# Nanobody design against TsaE

The target was the tRNA threonylcarbamoyladenosine biosynthesis protein TsaE from unclassified Elusimicrobiota, possibly a single domain of it.

Target sequence: MKTFISKSAENTIKIGLAIAKNIKNRDIICLIGPLGAGKTVLAQSICKGLKVKDFVNSPSYKIVNQYNGKYPVYHIDLYRLNSVKEIDELGLDDYIYDEGITIIEWADKLEKKNLPKKRIEIKIEIKSENERYIKWQRY

Starting nanobody (VHH): QVQLVESGGGLVQPRGSLRLSCAASGFTSKILSISWYRQAPGKEREMVSTIYIKSSITNYSDSVKGRFTISRDNAKNTVYLHMNSLKPEDTAVYYCNAQLRGYEPWGQGTQVTVSS

Computed backbone of the complex, before any changes:
């Protein structure tokens, strides 16, 4: 586990760019943290580090966005899904176990049995108004 | 691959109703979702509504919530957008979009005009 300290959105962007250097094809990145922690800013910076040129937004209404970068990138946001049943019924398994990079916001909404066994977990903790701890671990 | 054909657009009076259809053909078993988008003159294309094929989970933009309903007929591989309480602001070309892994084909669009 590696821990980064972020004291601004600019720091979070730099951290995401650094994380992107360690991402390999077929990696699944699980972003976990409370609302307003900076998950979307981190996802945007990771995508930038993966050479995505598209405008990266939270896909919350659409649930899944797709981009092209160094690899295909699948950006999933589970925020609006309220139950494990809803998530299971989406059929996301067809999306996340193949070529490309998958980034999942609100990945803690996945049941343990549905959580990818091989993944990068990134947990963002709010320490204060301007301070975040970003903890990274590959499983 | 997958082809999408929209139909049902037209001219309608304010507070009127229309039903748009998006007929999907080809290798449709891999479609994750079907969405309606719209583009008014001089504006960017915006999402209107999405339906997830396996779960039937639906989403709506705030501007249409409560007035529009997305539904599907599995037997016909067709998704409908039921538009009620139409406003002049709903005037746009409406596009159907399917989301598959690695590509998102578009239909040609159907014009909806709500007279002022």
């Amino acid at each position: 586990m590696k821990t980064f300290i972020s004291k601004s959105a600019e720091n979070t962007i730099k951290i995401g760019l650094a994380i992107a250097k360690n991402i390999k094809n077929r990696d699944i990145i699980c972003l976990i943290g409370p609302l307003g922690a900076g998950k979307t800013v981190l996802a945007q910076s990771i995508c930038k580090g993966l050479k995505v040129k598209d405008f990266v937004n939270s896909p919350s209404y659409k649930i899944v966005n797709q981009y092209n970068g160094k690899y295909p990138v699948y950006h999933i946001d589970l925020y609006r899904l309220n139950s494990v049943k809803e998530i299971d019924e989406l059929g996301l398994d067809d999306y996340i176990y193949d070529e490309g990079i998958t980034i999942i916001e609100w990945a803690d909404k996945l049941e343990k049995k549905n959580l990818p066994k091989k993944r990068i977990e990134i947990k963002i903790e709010i320490k204060s108004e301007n301070e975040r701890y970003i903890k990274w671990q590959r499983y | 691959q997958v082809q999408l054909v929209e139909s049902g657009g037209g001219l309608v009076q304010p507070r009127g109703s229309l039903r748009l259809s998006c007929a999907a053909s080809g290798f449709t078993s891999k479609i994750l979702s079907i969405s309606w988008y719209r583009q008014a003159p001089g504006k960017e294309r915006e999402m209107v509504s999405t339906i997830y094929i396996k779960s039937s989970i639906t989403n709506y933009s705030d501007s249409v919530k409560g007035r529009f309903t997305i539904s599907r007929d599995n037997a016909k591989n067709t998704v409908y957008l039921h538009m009620n309480s139409l406003k002049p602001e709903d005037t746009a070309v409406y596009y159907c979009n399917a989301q598959l892994r690695g590509y998102e084909p578009w239909g040609q669009g159907t014009q909806v005009t709500v007279s002022s």

The site on the target combined a loop and strand at Tyr61–Gln66, the strand residue Tyr74, and an acidic, largely helical stretch from Glu86 to Asp98. Residues are numbered sequentially along each chain, not by an antibody scheme. All structures and outcomes here were computed, and none was measured at the bench. Each step edited the template, meaning the best design up to that point, and was compared with it.

## 1. Arg101Leu

Arg101Leu in CDR3 scored below the template and was dropped. Arginine had rested against target Tyr74, Tyr95 and Asp98 and hydrogen-bonded to the backbone of Tyr95 and Glu99. Leucine kept only the tyrosine contacts, suggesting that a purely nonpolar side chain suited this acidic edge poorly.

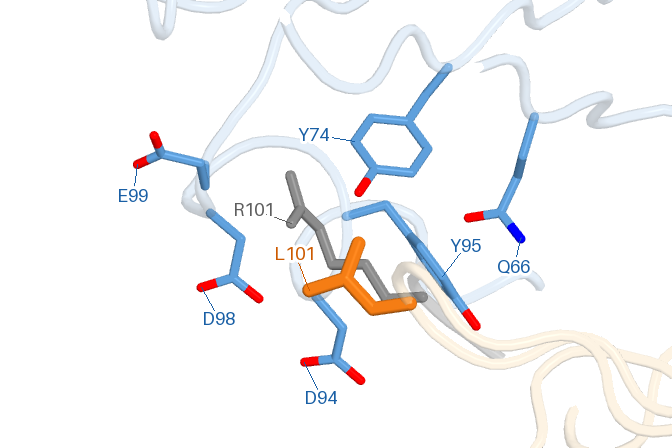
Arg101Leu near target Tyr74, Tyr95, Asp98 and Glu99, with the old side chain gray, the new one orange and target residues blue. Throughout, dashed lines are the polar contacts of just the one model drawn; the description keeps to bonds found in a majority of the models.

## 2. Leu32Tyr + Ser35Asn + Tyr103Glu

Leu32Tyr + Ser35Asn + Tyr103Glu was computed to be unfavorable, and the template stood. Leu32 in CDR1 had nestled against target Val64 and Tyr95, while Ser35 (CDR1) and Tyr103 (CDR3) only grazed target Lys62 and Gln66, respectively. The variant could not be placed reliably on the target, and this step alone could not show which edit was responsible.

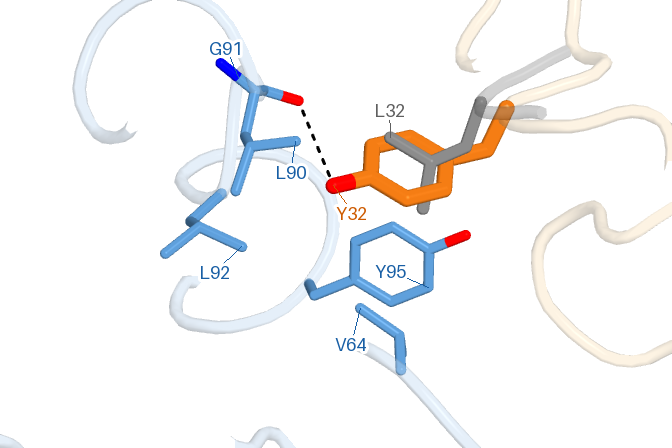
Leu32Tyr beside target Val64, Leu90 and Tyr95.

## 3. Ser35Thr

Ser35Thr scored about level with the template and was not adopted. Serine had been at the fringe of target Lys62, and threonine made no consistent contact. The extra methyl group appeared to be tolerated without adding anything.

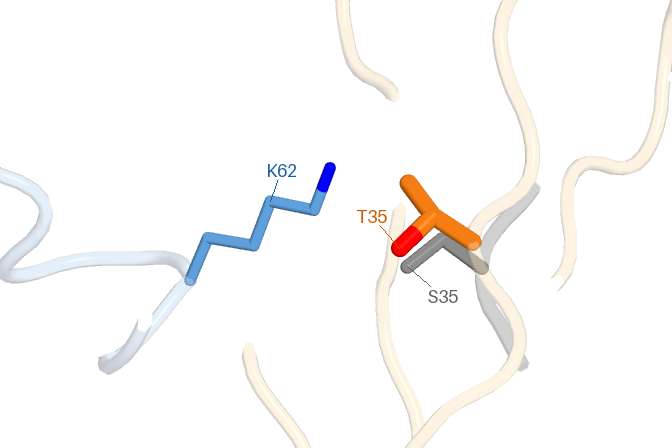
Ser35Thr near target Lys62.

## 4. Leu32Tyr

Leu32Tyr on its own made the design less likely to bind, by the model, and was discarded. Leucine's fit against target Val64 and Tyr95 again gave way to an uncertain placement. This edit was therefore enough to reproduce the problem in step 2, perhaps because the rigid ring was too bulky for the space.

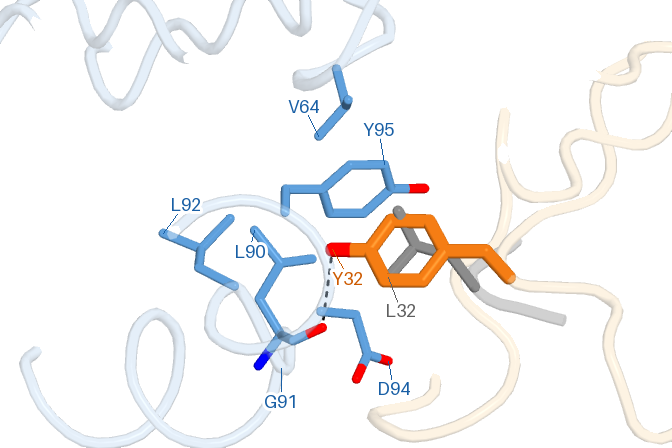
Leu32Tyr among target Val64, Asp94 and Tyr95.

## 5. Gln99Met

With Gln99Met in CDR3, predicted affinity was higher, and the variant became the template. Glutamine had touched target Val64 and hydrogen-bonded to its backbone. Methionine gave up that bond but lay along Val64, Asn65 and Gln66, so broader packing by a flexible, nonpolar chain probably outweighed the loss. Elsewhere, binder Asn59 traded its bond to the target Tyr61 backbone for contact with Ile63.

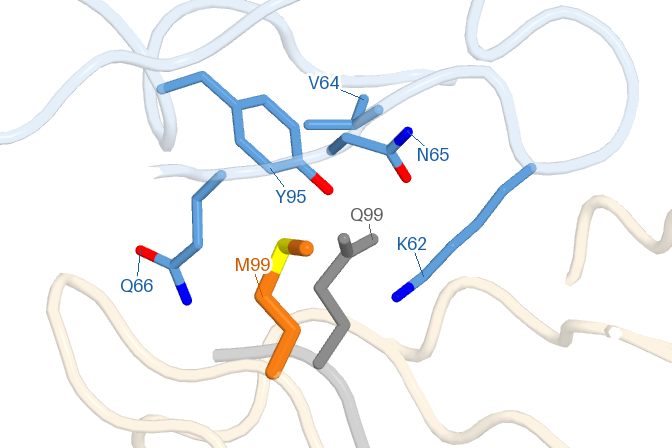
Gln99Met alongside target Val64, Asn65 and Gln66.

## 6. Ser55Gly

Ser55Gly in CDR2 scored above the template and was carried forward. Serine had sat against target Glu89, which glycine hardly reached. The contacts did not explain the gain, though glycine may have eased crowding or let the loop turn more comfortably.

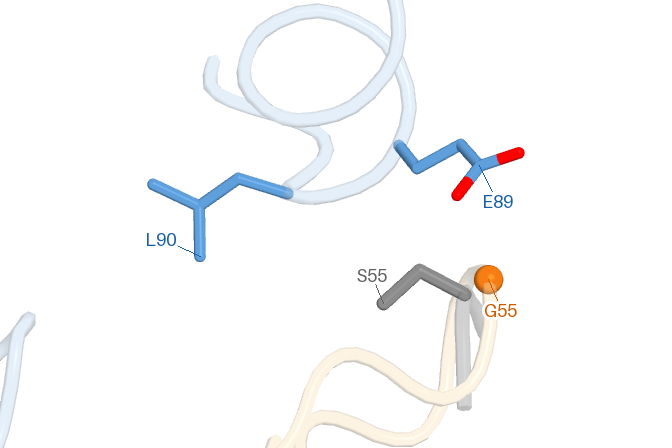
Ser55Gly near target Glu89 and Leu90.

## 7. Leu100His

Predicted affinity fell with Leu100His in CDR3, so leucine stayed. Either residue bonded to target Gln66 through its own backbone. The cost may have been indirect, since neighboring binder Arg101 lost its hydrogen bonds to the backbone of target Tyr95 and Glu99.

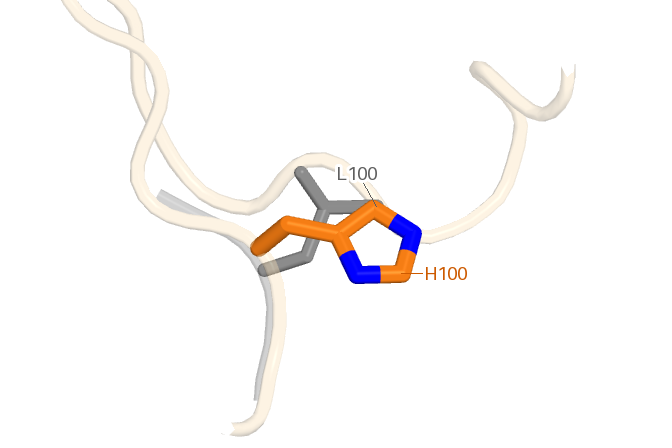
Leu100His, with no target residue close enough to be drawn.

## 8. Arg101Tyr

Arg101Tyr was computed to be unfavorable and was set aside. In this template, arginine formed a salt bridge with target Asp98 and bonded to the backbone of Asp94, Tyr95 and Glu99. Tyrosine lay against target Pro72, Tyr74, Asp98 and Glu99 and bonded to the backbone of Glu99 and Gly100, but could not form the salt bridge. Together with step 1, this suggested that positive charge mattered more here than added packing.

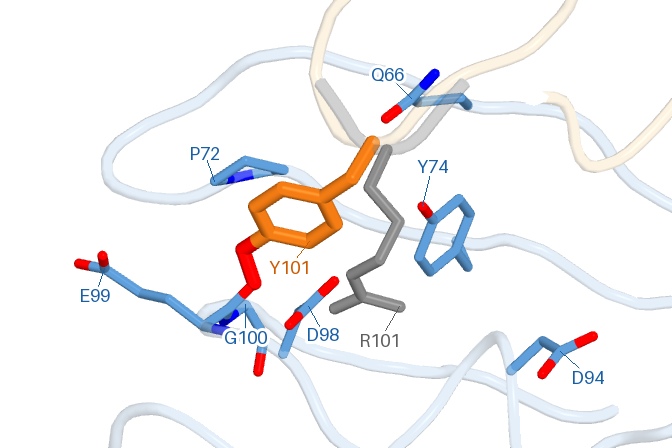
Arg101Tyr among target Pro72, Tyr74, Asp98, Glu99 and Gly100.

## 9. Ser35Ala + Gly55Asp + Asn59Phe

Ser35Ala + Gly55Asp + Asn59Phe scored below the template, which was retained. Ala35 had no stable partner, and Asp55 put a negative charge beside target Glu89. In CDR2, Phe59 reached target Ile63, Leu81 and Leu90 but lacked asparagine's hydrogen bond to the Tyr61 backbone, which the template showed again. Charge repulsion and the missing bond were both plausible costs, but neither was tested alone.

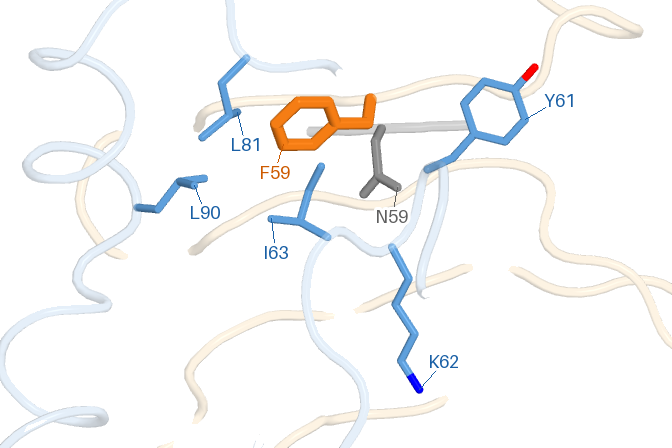
Asn59Phe near target Tyr61, Ile63, Leu81 and Leu90.

## 10. Leu32Gln + Lys54Arg + Gly102Asn

Leu32Gln + Lys54Arg + Gly102Asn was more likely to bind, by the model, and became the template. Gln32 kept leucine's contact with target Tyr95 and added hydrogen bonds to Tyr74 and the Asp94 backbone. In CDR2, Lys54 had rested on target Gly91, whereas Arg54 also formed salt bridges with Asp93 and Asp94. In CDR3, Asn102 retained glycine's backbone bond to target Gln66, lost the one to Tyr74 and touched Pro72. The new polar contacts suited an acidic surface, but no single edit could be credited.

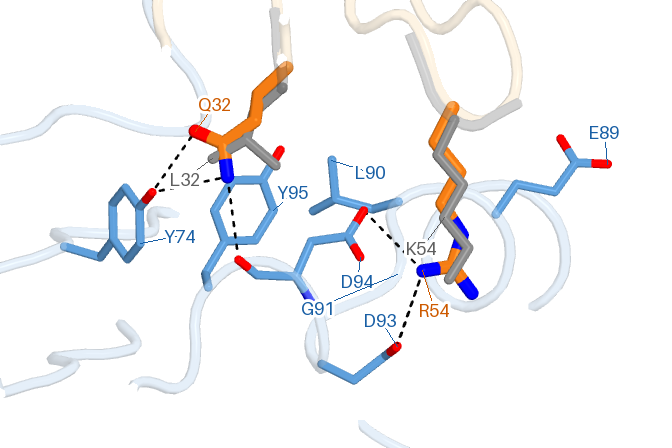
Lys54Arg and Leu32Gln near target Tyr74, Gly91, Asp93, Asp94 and Tyr95.

## 11. Glu104Thr

Glu104Thr in CDR3 lowered predicted affinity and was not kept. Glutamate had hydrogen-bonded to target Gln66, while threonine only brushed it, probably being too short to make the same bond.

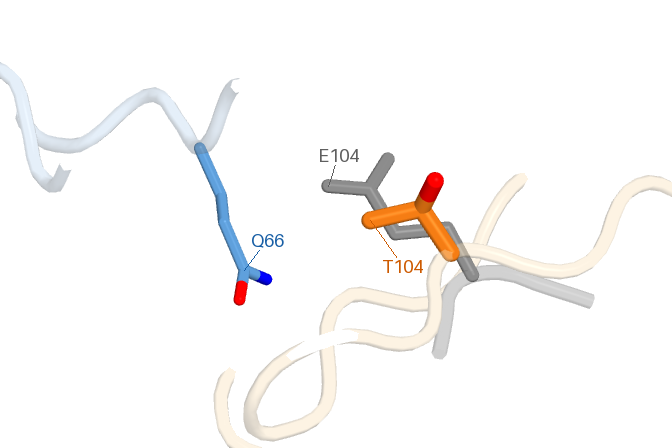
Glu104Thr beside target Gln66.

## 12. Tyr52Leu + Arg54Gly + Tyr103Pro

Tyr52Leu + Arg54Gly + Tyr103Pro scored far below the template and was dropped. Tyr52 in CDR2 had bonded to the backbone of target Ile63 and Val64 while fitting against those residues and Leu90. The edits removed that ring, Arg54's salt-bridging group and the peripheral Tyr103 side chain together. No dependable binding arrangement emerged, and their shares of the loss could not be separated.

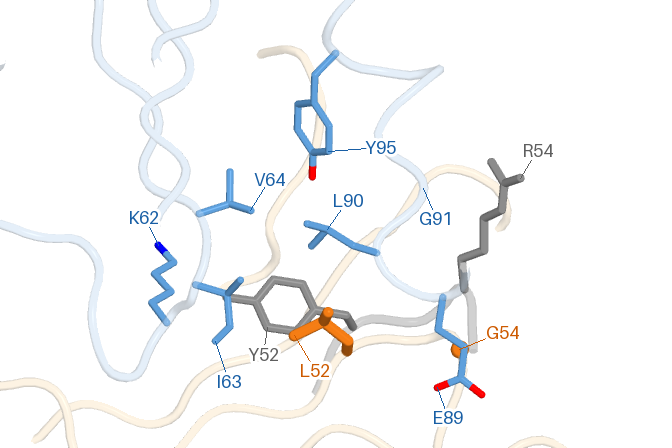
Tyr52Leu and Arg54Gly near target Ile63, Val64, Leu90 and Gly91.

## 13. Tyr52Arg

Tyr52Arg was computed to be strongly unfavorable, so tyrosine remained. Arginine still touched target Leu90 and found a hydrogen bond to Tyr95, but lost tyrosine's packing and backbone bonds at Ile63 and Val64. Binder Gln32 also switched from target Tyr74 to Tyr95. New bonds from binder Ser56 to target Glu89 evidently did not compensate.

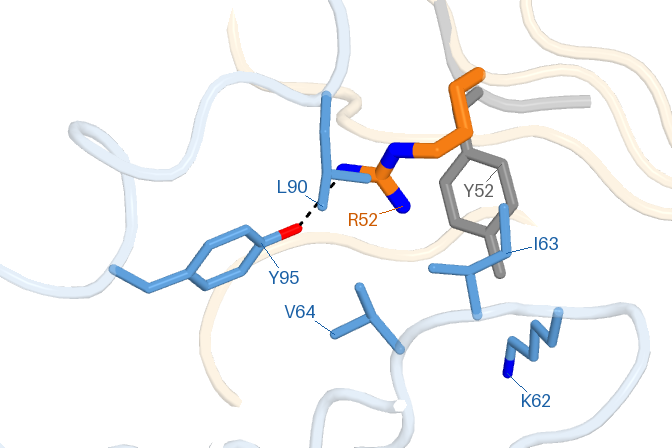
Tyr52Arg among target Ile63, Val64, Leu90 and Tyr95.

## 14. Ser35Gly

Ser35Gly left the design less likely to bind, by the model, and was rejected. Serine's faint contact with target Lys62 disappeared, but it had also done so with threonine at no clear cost. The contacts therefore offered no explanation; glycine may instead have loosened the nanobody's own strand.

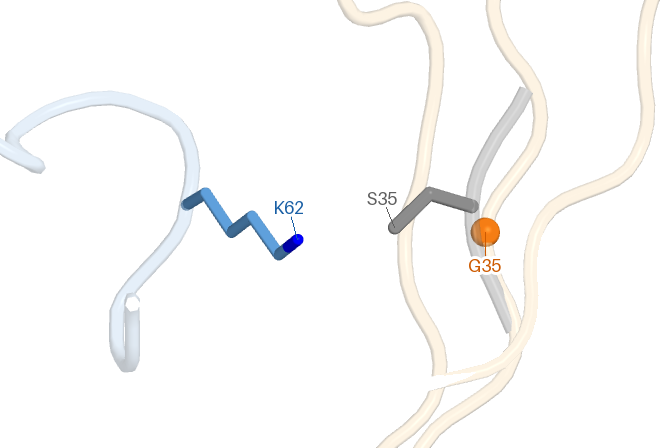
Ser35Gly near target Lys62.

## 15. Tyr52Glu

Predicted affinity was far lower with Tyr52Glu, and the template was unchanged. Like arginine, glutamate touched target Leu90 and bonded to Tyr95 while losing hold of Ile63 and Val64. Similar results with opposite charges suggested that this spot needed tyrosine's combination of a nonpolar ring and a hydroxyl able to reach the target backbone.

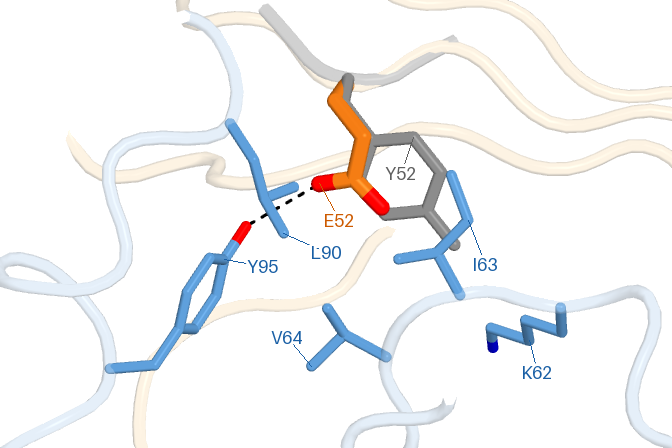
Tyr52Glu among target Ile63, Val64, Leu90 and Tyr95.

## 16. Ser35Asp + Thr50Leu + Leu100Ile

Ser35Asp + Thr50Leu + Leu100Ile scored below the template and was not carried forward. Asp35 formed a salt bridge with target Lys62, and Leu50 in CDR2 pressed against the same lysine, which the old residues had scarcely met. Ile100 preserved the backbone bond to target Gln66. However, binder Tyr52 lost its bond to the Ile63 backbone, and binder Ile57 and Asn59 lost contact with target Glu86 and Ile63, respectively. Filling the space around Lys62 may have disturbed CDR2, though no edit was isolated.

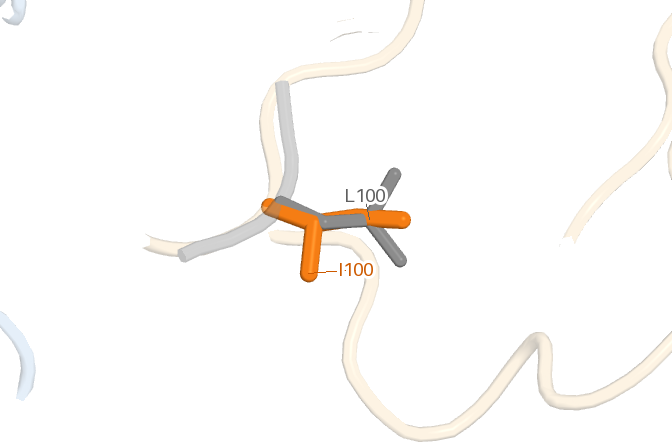
Leu100Ile, with no target residue near enough to appear.

## 17. Arg101Lys

Arg101Lys left predicted affinity essentially unchanged, and arginine was kept. In this template, arginine bonded to the backbone of target Ile96 and leaned on Tyr97, and lysine did the same. Set against the leucine and tyrosine results, this pointed to a preference for a long, positive side chain, even without a direct salt bridge.

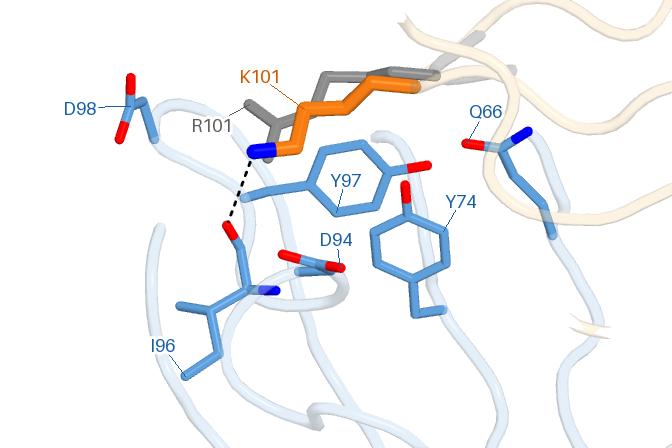
Arg101Lys near target Ile96, Tyr97 and Asp98.

## 18. Tyr52Leu + Arg54Tyr + Tyr103Ser

Tyr52Leu + Arg54Tyr + Tyr103Ser was much less likely to bind, by the model, and was discarded. Leu52 touched only target Ile63 and made none of tyrosine's backbone bonds. Tyr54 lay across target Glu89, Leu90 and Gly91 but gave up the salt bridges to Asp93 and Asp94. Ser103 stayed marginal to target Gln66. The loss fitted the other edits at position 52, although position 54 may also have contributed.

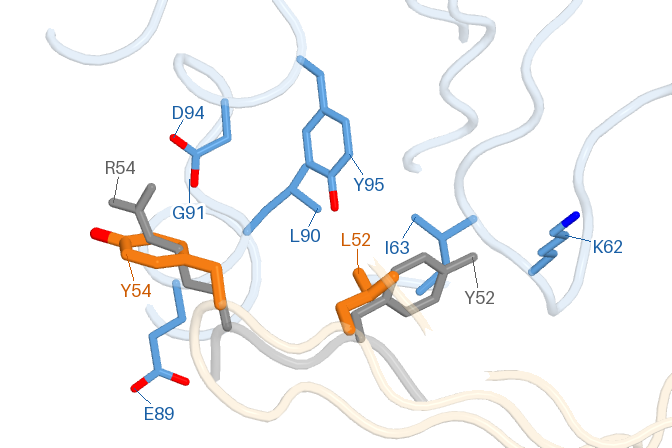
Tyr52Leu and Arg54Tyr near target Ile63, Glu89, Leu90, Gly91 and Asp94.

## Final design

The best design came from step 10 and carried Leu32Gln + Lys54Arg + Ser55Gly + Gln99Met + Gly102Asn. It scored far above the starting nanobody, with moderate confidence in its predicted interface.

Final sequence: QVQLVESGGGLVQPRGSLRLSCAASGFTSKIQSISWYRQAPGKEREMVSTIYIRGSITNYSDSVKGRFTISRDNAKNTVYLHMNSLKPEDTAVYYCNAMLRNYEPWGQGTQVTVSS

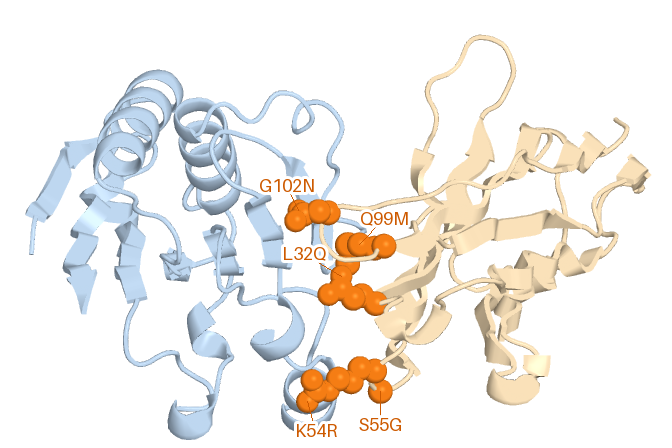
The final complex, with the target pale blue, the binder pale orange and side chains that differ from the start as orange spheres.

## What the target wants from a binder

The predictions most clearly favored tyrosine at binder position 52, packed against target Ile63, Val64 and Leu90 and bonded to the target backbone. They also favored methionine at 99 along target Val64–Gln66, arginine or lysine at 101 by the acidic edge, glutamate at 104 reaching target Gln66, and glycine at 55 beside target Glu89. Binder Gln32, Arg54 and Asn102 were favored as a set, with Gln32 bonding to target Tyr74 and Arg54 pairing with Asp93 and Asp94. Binder Tyr37, Met47 and Asn59 supported the interface around target Tyr61 and Lys62.

The predictions argued against charged residues at binder position 52, tyrosine at 32, leucine or tyrosine at 101, histidine at 100, threonine at 104, and glycine in place of serine or threonine at 35. Aspartate at 55 and a neutral residue at 54 were also suspect, but appeared only in combined edits.